Client: My starting design is a 91-residue minibinder: SEIMKFVEEAFQIFRDYGNGDGKFDIDPDDLLEFMDAILEKYKKVMQNKKYRRKYKKYFKKILKAMQDMDVKALYNALKELEKAVRKEESQ

Its target is a bacterial DUF1905 domain-containing protein: MPTFRCELVHGAKTPYDTWTFVIVPDDVRRALGGNARIPVRGTVAGAPIRATISKGEGVHRFAVTRDVQDAAGVRVGDEVEIVIEVDTATRSVPVPSELREVLDAEGLWPAFEKLAPSHRRAWSEHVAEAKKPETRSRRASKAPDAIRARLFPGQR

Backbone model:
């Protein structure tokens, strides 16, 4: 599990000059697979994080929210230990068969795939949380109209 | 218009990254990607000198909200801009 130390820094340009970032060294990025976008999980100074490494302002980095800074007791200028790994468990939420079937039947699978990751996860979890088959089917049947309107599960 | 295109695209990004309550509740995991998407559209419209000058106070609010990671303030600033643009273009 890749581990490194770094100083927390601001971004260089507005609006990111007030944000806090971890700059990920190239050798660590390559060890994580070297993709342009790398979802990760782990810790910043011992505080749990989930984030995405992406290229910005000439470096590969991820943002550290105020909540994580508060939990870890750290701020920009502090040297911190970073422990991160590729977050495969969060990227791959299985799409329930009931949801897939209705989306395919209505030709909406490509539209579903274009949704943001959190939106896709919300639908998959909404259907999968139901224990009874008829409830899963009912929840799935609402997805086509909701996705056409760019609505989340249960939203009107 | 180019300014209304910016407004419409920005609200589409809110819808793409929203969590299902129709509000501005963006998953922290997605926050940097969300802001990068907004910033991309913001930079395009800021290339237009006329719009940059005419709507300066609204663009300042939008930029401040992005600096603050304040998604609610960002949404509200975009609504204010939309209202100002619709009023101006209806005359």
């Amino acid at each position: 599990m890749p581990t490194f130390r770094c100083e927390l820094v601001h971004g260089a340009k507005t609006p990111y000059d007030t944000w806090t970032f971890v700059i990920v060294p190239d050798d660590v990025r390559r060890a994580l697979g070297g993709n342009a976008r790398i979802p990760v999980r782990g810790t910043v100074a011992g505080a749990p994080i989930r984030a995405t490494i992406s290229k910005g302002e000439g470096v590969h980095r991820f943002a550290v929210t105020r909540d994580v800074q508060d939990a870890a007791g750290v701020r920009v200028g502090d040297e911190v230990e970073i422990v991160i790994e590729v977050d495969t468990a969060t990227r791959s939420v299985p799409v329930p068969s009931e949801l897939r079937e209705v989306l395919d039947a209505e030709g909406l699978w490509p539209a579903f795939e274009k949704l943001a990751p959190s939106h896709r996860r919300a639908w998959s979890e909404h259907v999968a949380e139901a224990k009874k088959p008829e409830t899963r089917s009912r929840r799935a049947s609402k997805a086509p109209d909701a996705i056409r309107a760019r609505l989340f599960p249960g939203q009107r | 218009s180019e300014i209304m295109k910016f407004v419409e695209e920005a609200f589409q990004i809110f819808r793409d990254y929203g969590n299902g309550d129709g509000k501005f509740d963006i998953d922290p995991d997605d926050l940097l990607e969300f802001m990068d998407a907004i910033l991309e559209k913001y930079k395009k419209v800021m290339q237009n000198k006329k719009y940059r000058r005419k709507y300066k106070k609204y663009f300042k609010k939008i930029l401040k909200a992005m600096q603050d990671m304040d998604v609610k303030a960002l949404y509200n600033a975009l609504k204010e801009l939309e209202k100002a643009v619709r009023k101006e273009e209806s005359q």

How does the binder sit?

Consultant: The structures are computed, so every effect on binding is a prediction rather than a measurement. Binder helix 2 lays L32, M35 and L39 across a patch formed by target P15, Y16, W19 and F21, while D36 hydrogen-bonds to Y16. Helix 3 and the following loop meet target T14, P15, T18 and W19. Binder D16, D27, D29 and E33 form salt bridges with target R150, R121, R50 and R37, respectively.

Client: What does the first round, G22E/D29E, do?

Consultant: Binder G22, in a loop, has no steady contact, while D29 pairs with target R50. Together the replacements are predicted to boost binding, and this becomes the parent sequence. E22 stays clear, but E29 lies against target R50, A51 and S118 and makes a backbone hydrogen bond with T52. Binder D27 adds a hydrogen bond to target S118. Glutamate's longer reach may help, though neither replacement is tested alone.

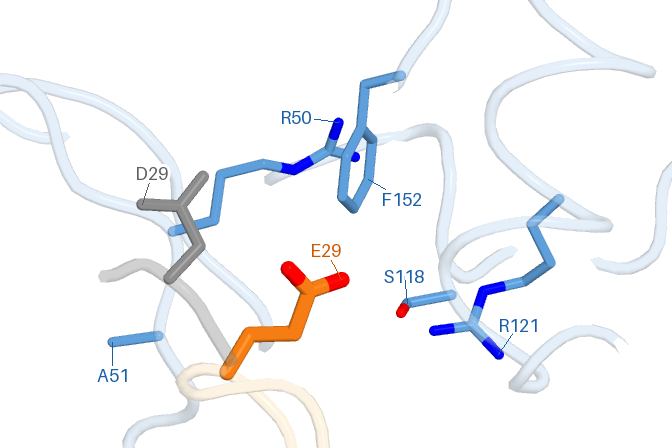
D29E near target R50, A51 and S118, with the old side chain gray, the new one orange and target residues blue. Only one of the repeated predictions is pictured each time, with dashes for its possible hydrogen bonds; the text counts only contacts that most of the models share.

Client: And L31F/D36Y?

Consultant: In helix 2, L31 grazes target W19 and D36 hydrogen-bonds to target Y16. This pair is predicted to diminish binding sharply. No reliable placement emerges, perhaps because two added rings crowd the aromatic patch.

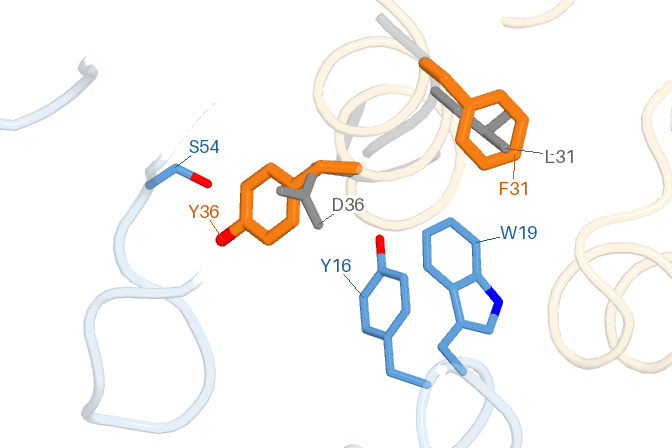
L31F/D36Y overlaid on the earlier pose, beside target Y16, W19 and S54.

Client: What about N19F/L39S?

Consultant: Binder loop residue N19 brushes target H119, and L39 rests on target P15 and Y16. The round is predicted to diminish binding greatly, leaving the binder's position uncertain. Serine probably gives up useful nonpolar contact, but F19 could also contribute.

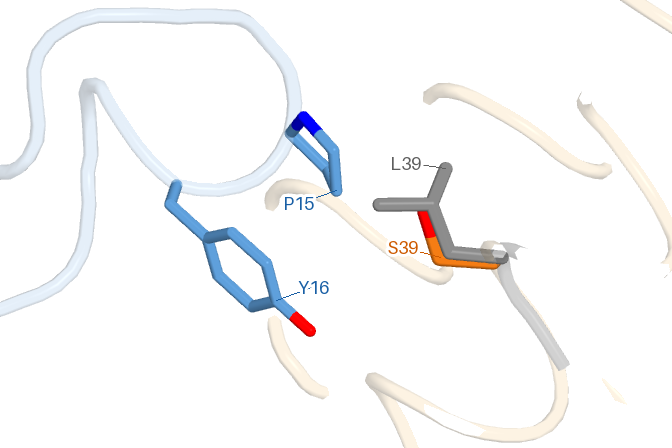
L39S overlaid on the earlier pose, beside target P15 and Y16.

Client: How does E33D/Q67E fare?

Consultant: Binder E33 pairs with target R37. Q67, in helix 3, touches target T14 and P15 and hydrogen-bonds with D17 and, through backbone, T18. These replacements are predicted to diminish binding severely. D33 keeps the salt bridge, and E67 keeps P15 and T18 but loses T14 and D17. A new negative charge near target D17 may be unfavorable, although the shorter D33 could matter too.

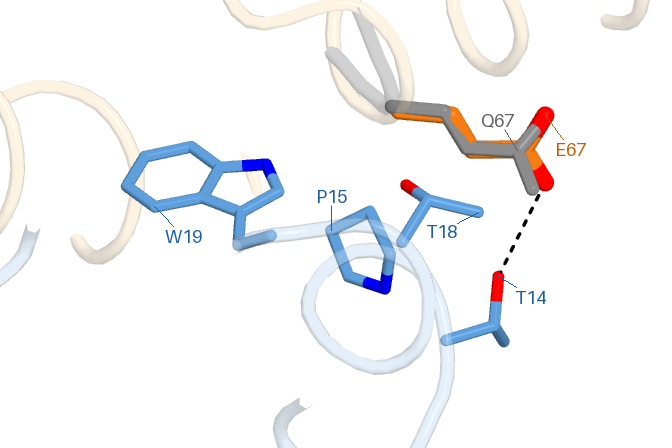
Q67E with target T14, P15, T18 and W19.

Client: What happens with D25S/Q67F?

Consultant: Binder D25, in a loop, has no lasting contact, whereas Q67 bonds to target D17 and T18. The combination is predicted to diminish binding steeply, with no dependable pose. Phenylalanine lacks glutamine's hydrogen-bonding amide, a plausible cost that cannot be separated from that of D25S.

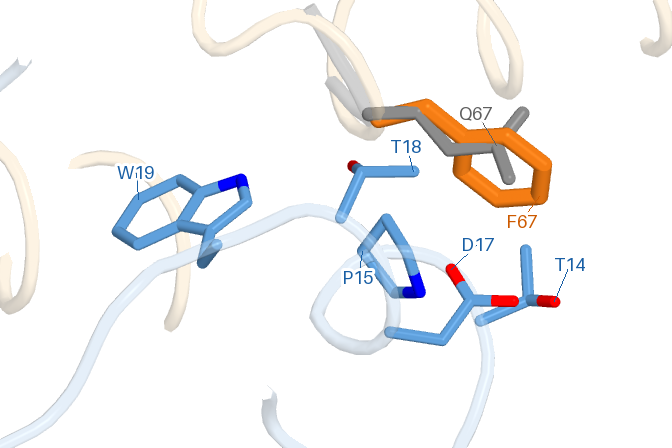
Q67F overlaid on the earlier pose, near target T14, P15, D17 and T18.

Client: And D16E/E33K?

Consultant: In the parent sequence, D16 on helix 1 has no steady partner, and E33 pairs with target R37. This round is predicted to diminish binding by a wide margin. E16 forms a salt bridge with target R150, but K33 loses R37 and the binder shifts, breaking the contact between its E29 and target R50. Repulsion between lysine and R37 is a likely contributor.

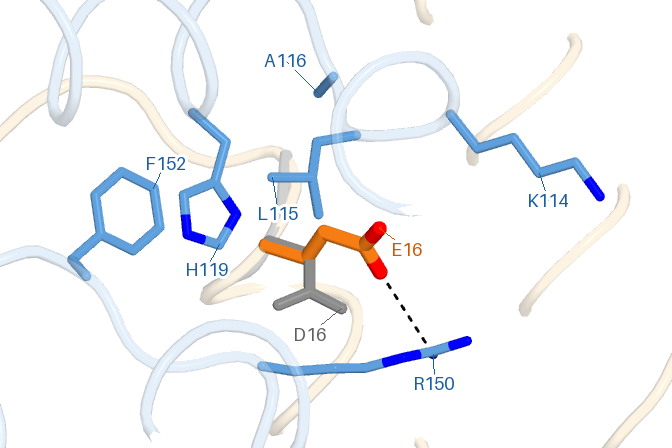
D16E near target A116, H119, R150 and F152.

Client: What about E33K/M66N?

Consultant: Binder E33 has its bridge to target R37, while M66, in helix 3, leans on target P15 and makes a backbone hydrogen bond with W19. Replacing both is predicted to diminish binding drastically. No trustworthy pose results; the reversed charge and the loss of a nonpolar side chain may both count.

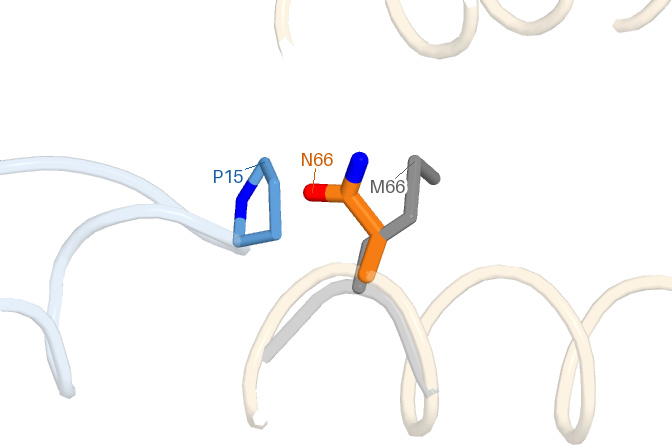
M66N overlaid on the earlier pose, beside target P15.

Client: How about G18L/M66A?

Consultant: Binder loop residue G18 has no regular contact, and M66 rests on target P15. The pair is predicted to diminish binding. A66 keeps methionine's partners, and L18 skims target F152 and Q155. Binder D27 loses target S118 but gains a bridge to R50. Alanine may fit P15 less well, or the loop may need glycine's flexibility.

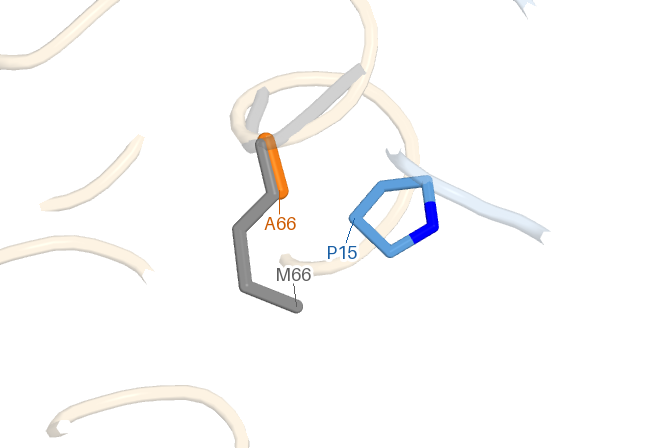
M66A beside target P15.

Client: What does L32G do?

Consultant: Binder L32 nestles among target Y16, W19 and F21. This replacement alone is predicted to diminish binding greatly, and the binder finds no convincing position. Glycine probably leaves a gap among the rings and may loosen helix 2.

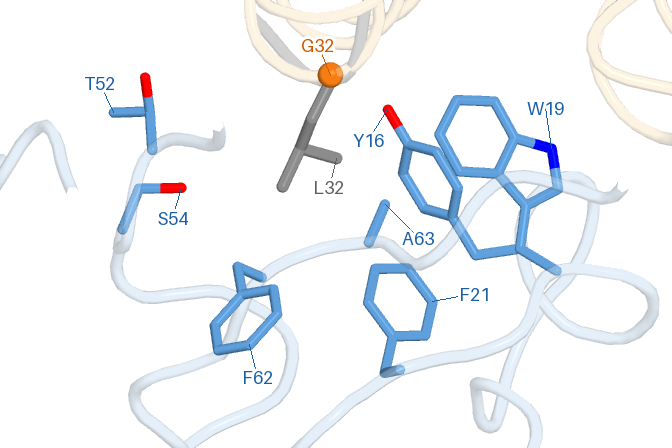
L32G overlaid on the earlier pose, among target Y16, W19 and F21.

Client: And E29S/L32K?

Consultant: Binder E29 meets target R50, A51, T52 and S118, and L32 fills the aromatic patch. The two replacements are predicted to diminish binding severely, again without a reliable pose. Burying lysine's charge is probably costly, and serine lacks glutamate's reach.

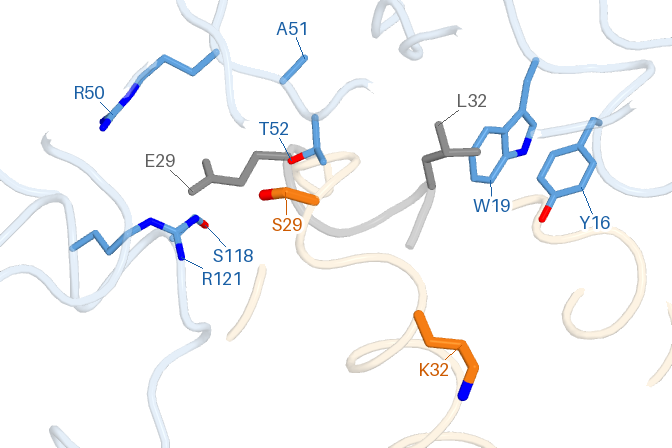
E29S/L32K with target Y16, W19, R50 and T52.

Client: What about L32M?

Consultant: The binder's leucine touches target Y16, W19 and F21. Methionine there is predicted to diminish binding sharply. It retains W19 and F21 but not Y16, and binder M35 and D36 also lose contacts with that tyrosine. Being nonpolar seems insufficient: leucine's branched shape probably matters.

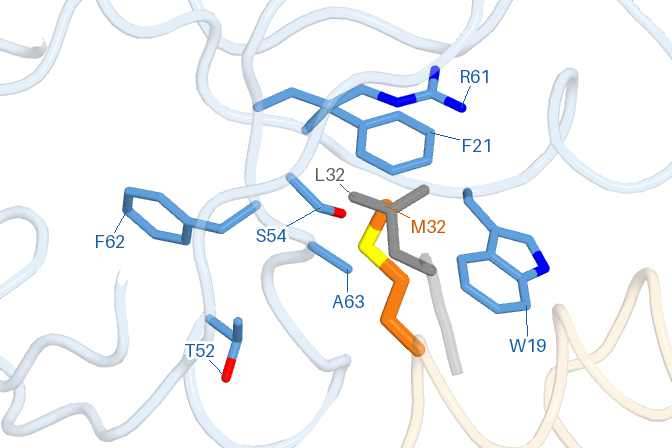
L32M near target W19, F21 and T52.

Client: How does M69F fare?

Consultant: Binder M69, in the loop after helix 3, lies against target W19. The replacement is predicted to diminish binding. F69 keeps W19 and adds target T65, but binder M35 loses target Y16 and binder Q67 loses its bond to target D17. Accommodating the rigid ring may disturb those neighbors.

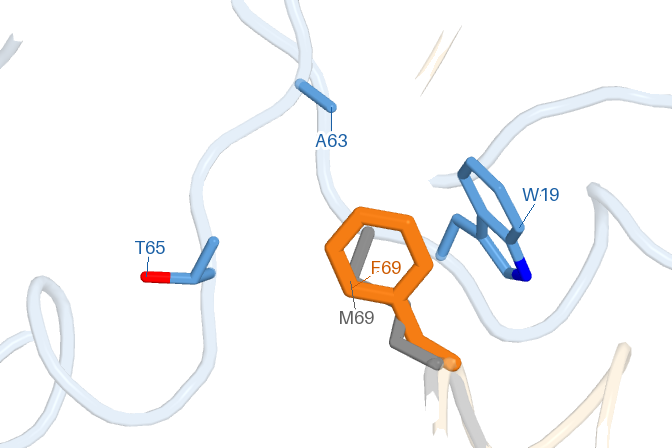
M69F with target W19, A63 and T65.

Client: And M66W?

Consultant: Binder M66 touches target P15 and has a backbone bond with W19. Tryptophan is predicted to diminish binding. Both contacts persist, though binder Q67 slips off target T14 and other contacts rearrange. The cause is unclear, but methionine may fit here better than larger or smaller residues.

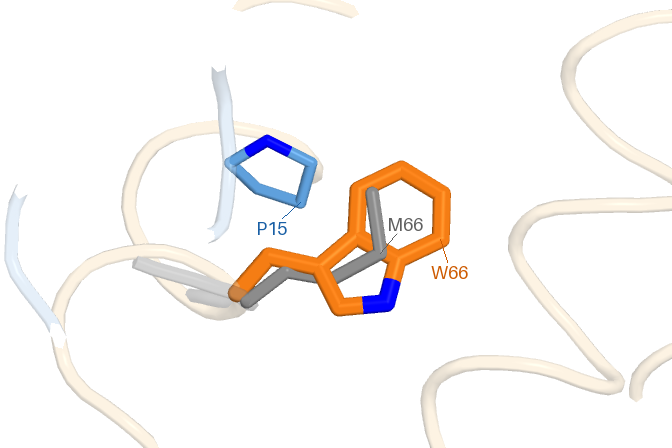
M66W beside target P15.

Client: What does D36Y do by itself?

Consultant: Binder D36 hydrogen-bonds to target Y16. On its own, tyrosine is predicted to diminish binding steeply. It presses against target Y16 and W19 without those bonds, and the pose shifts, taking binder L32 and M35 off Y16. The site appears to suit a small polar partner, and this replacement could suffice to explain the L31F/D36Y result.

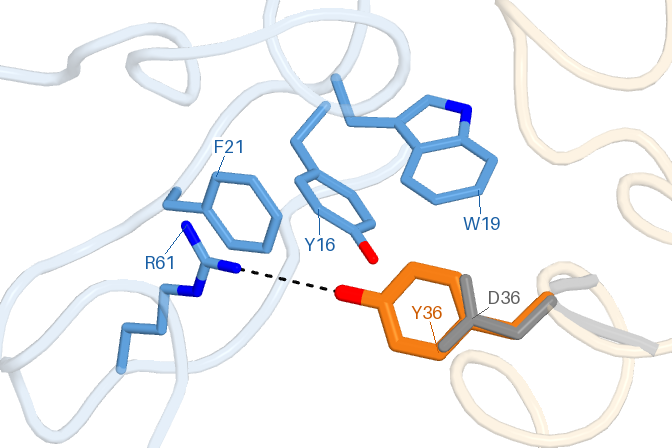
D36Y among target Y16, W19, F21 and R61.

Client: And E22K?

Consultant: Binder E22, in its loop, has no steady target contact. Lysine is predicted to boost binding and joins the parent sequence. K22 has no steady partner either, and binder D27 loses its hydrogen bond to target S118, so the contacts do not explain the gain.

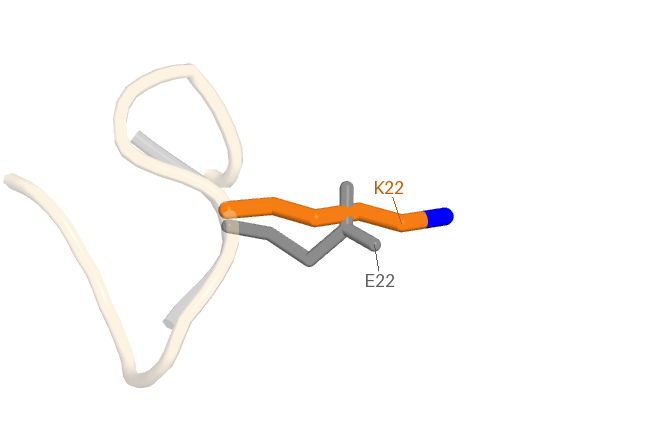
E22K, with no target residue close enough to draw.

Client: Which design is best overall?

Consultant: The one carrying G22K/D29E relative to the start. Those replacements are predicted to boost binding, and the interface is modeled with confidence: SEIMKFVEEAFQIFRDYGNGDKKFDIDPEDLLEFMDAILEKYKKVMQNKKYRRKYKKYFKKILKAMQDMDVKALYNALKELEKAVRKEESQ

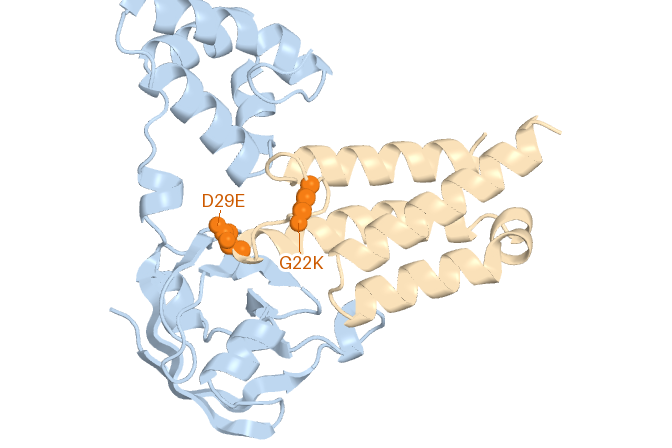
The final complex, with the target pale blue, the binder pale orange and the G22K/D29E side chains as orange spheres.

Client: What does this target want from a binder?

Consultant: The predictions favor a closely fitted nonpolar surface over target P15, Y16, W19 and F21. Single replacements give the clearest evidence: keep branched leucine at binder position 32, small hydrogen-bonding aspartate at 36 and, with less at stake, flexible methionine at 66 and 69. Binder M35 and L39 complete that surface.

Around it, they favor glutamate at binder 29 and 33, facing target R50 and R37, and neutral glutamine at 67, near target D17, though these preferences rest on paired replacements. Lysine is preferred to glutamate at binder 22, for no evident reason. They argue against bulky rings at 36, 66 or 69, against shrinking or reshaping 32 and, less certainly, against positive charge at 32 or 33.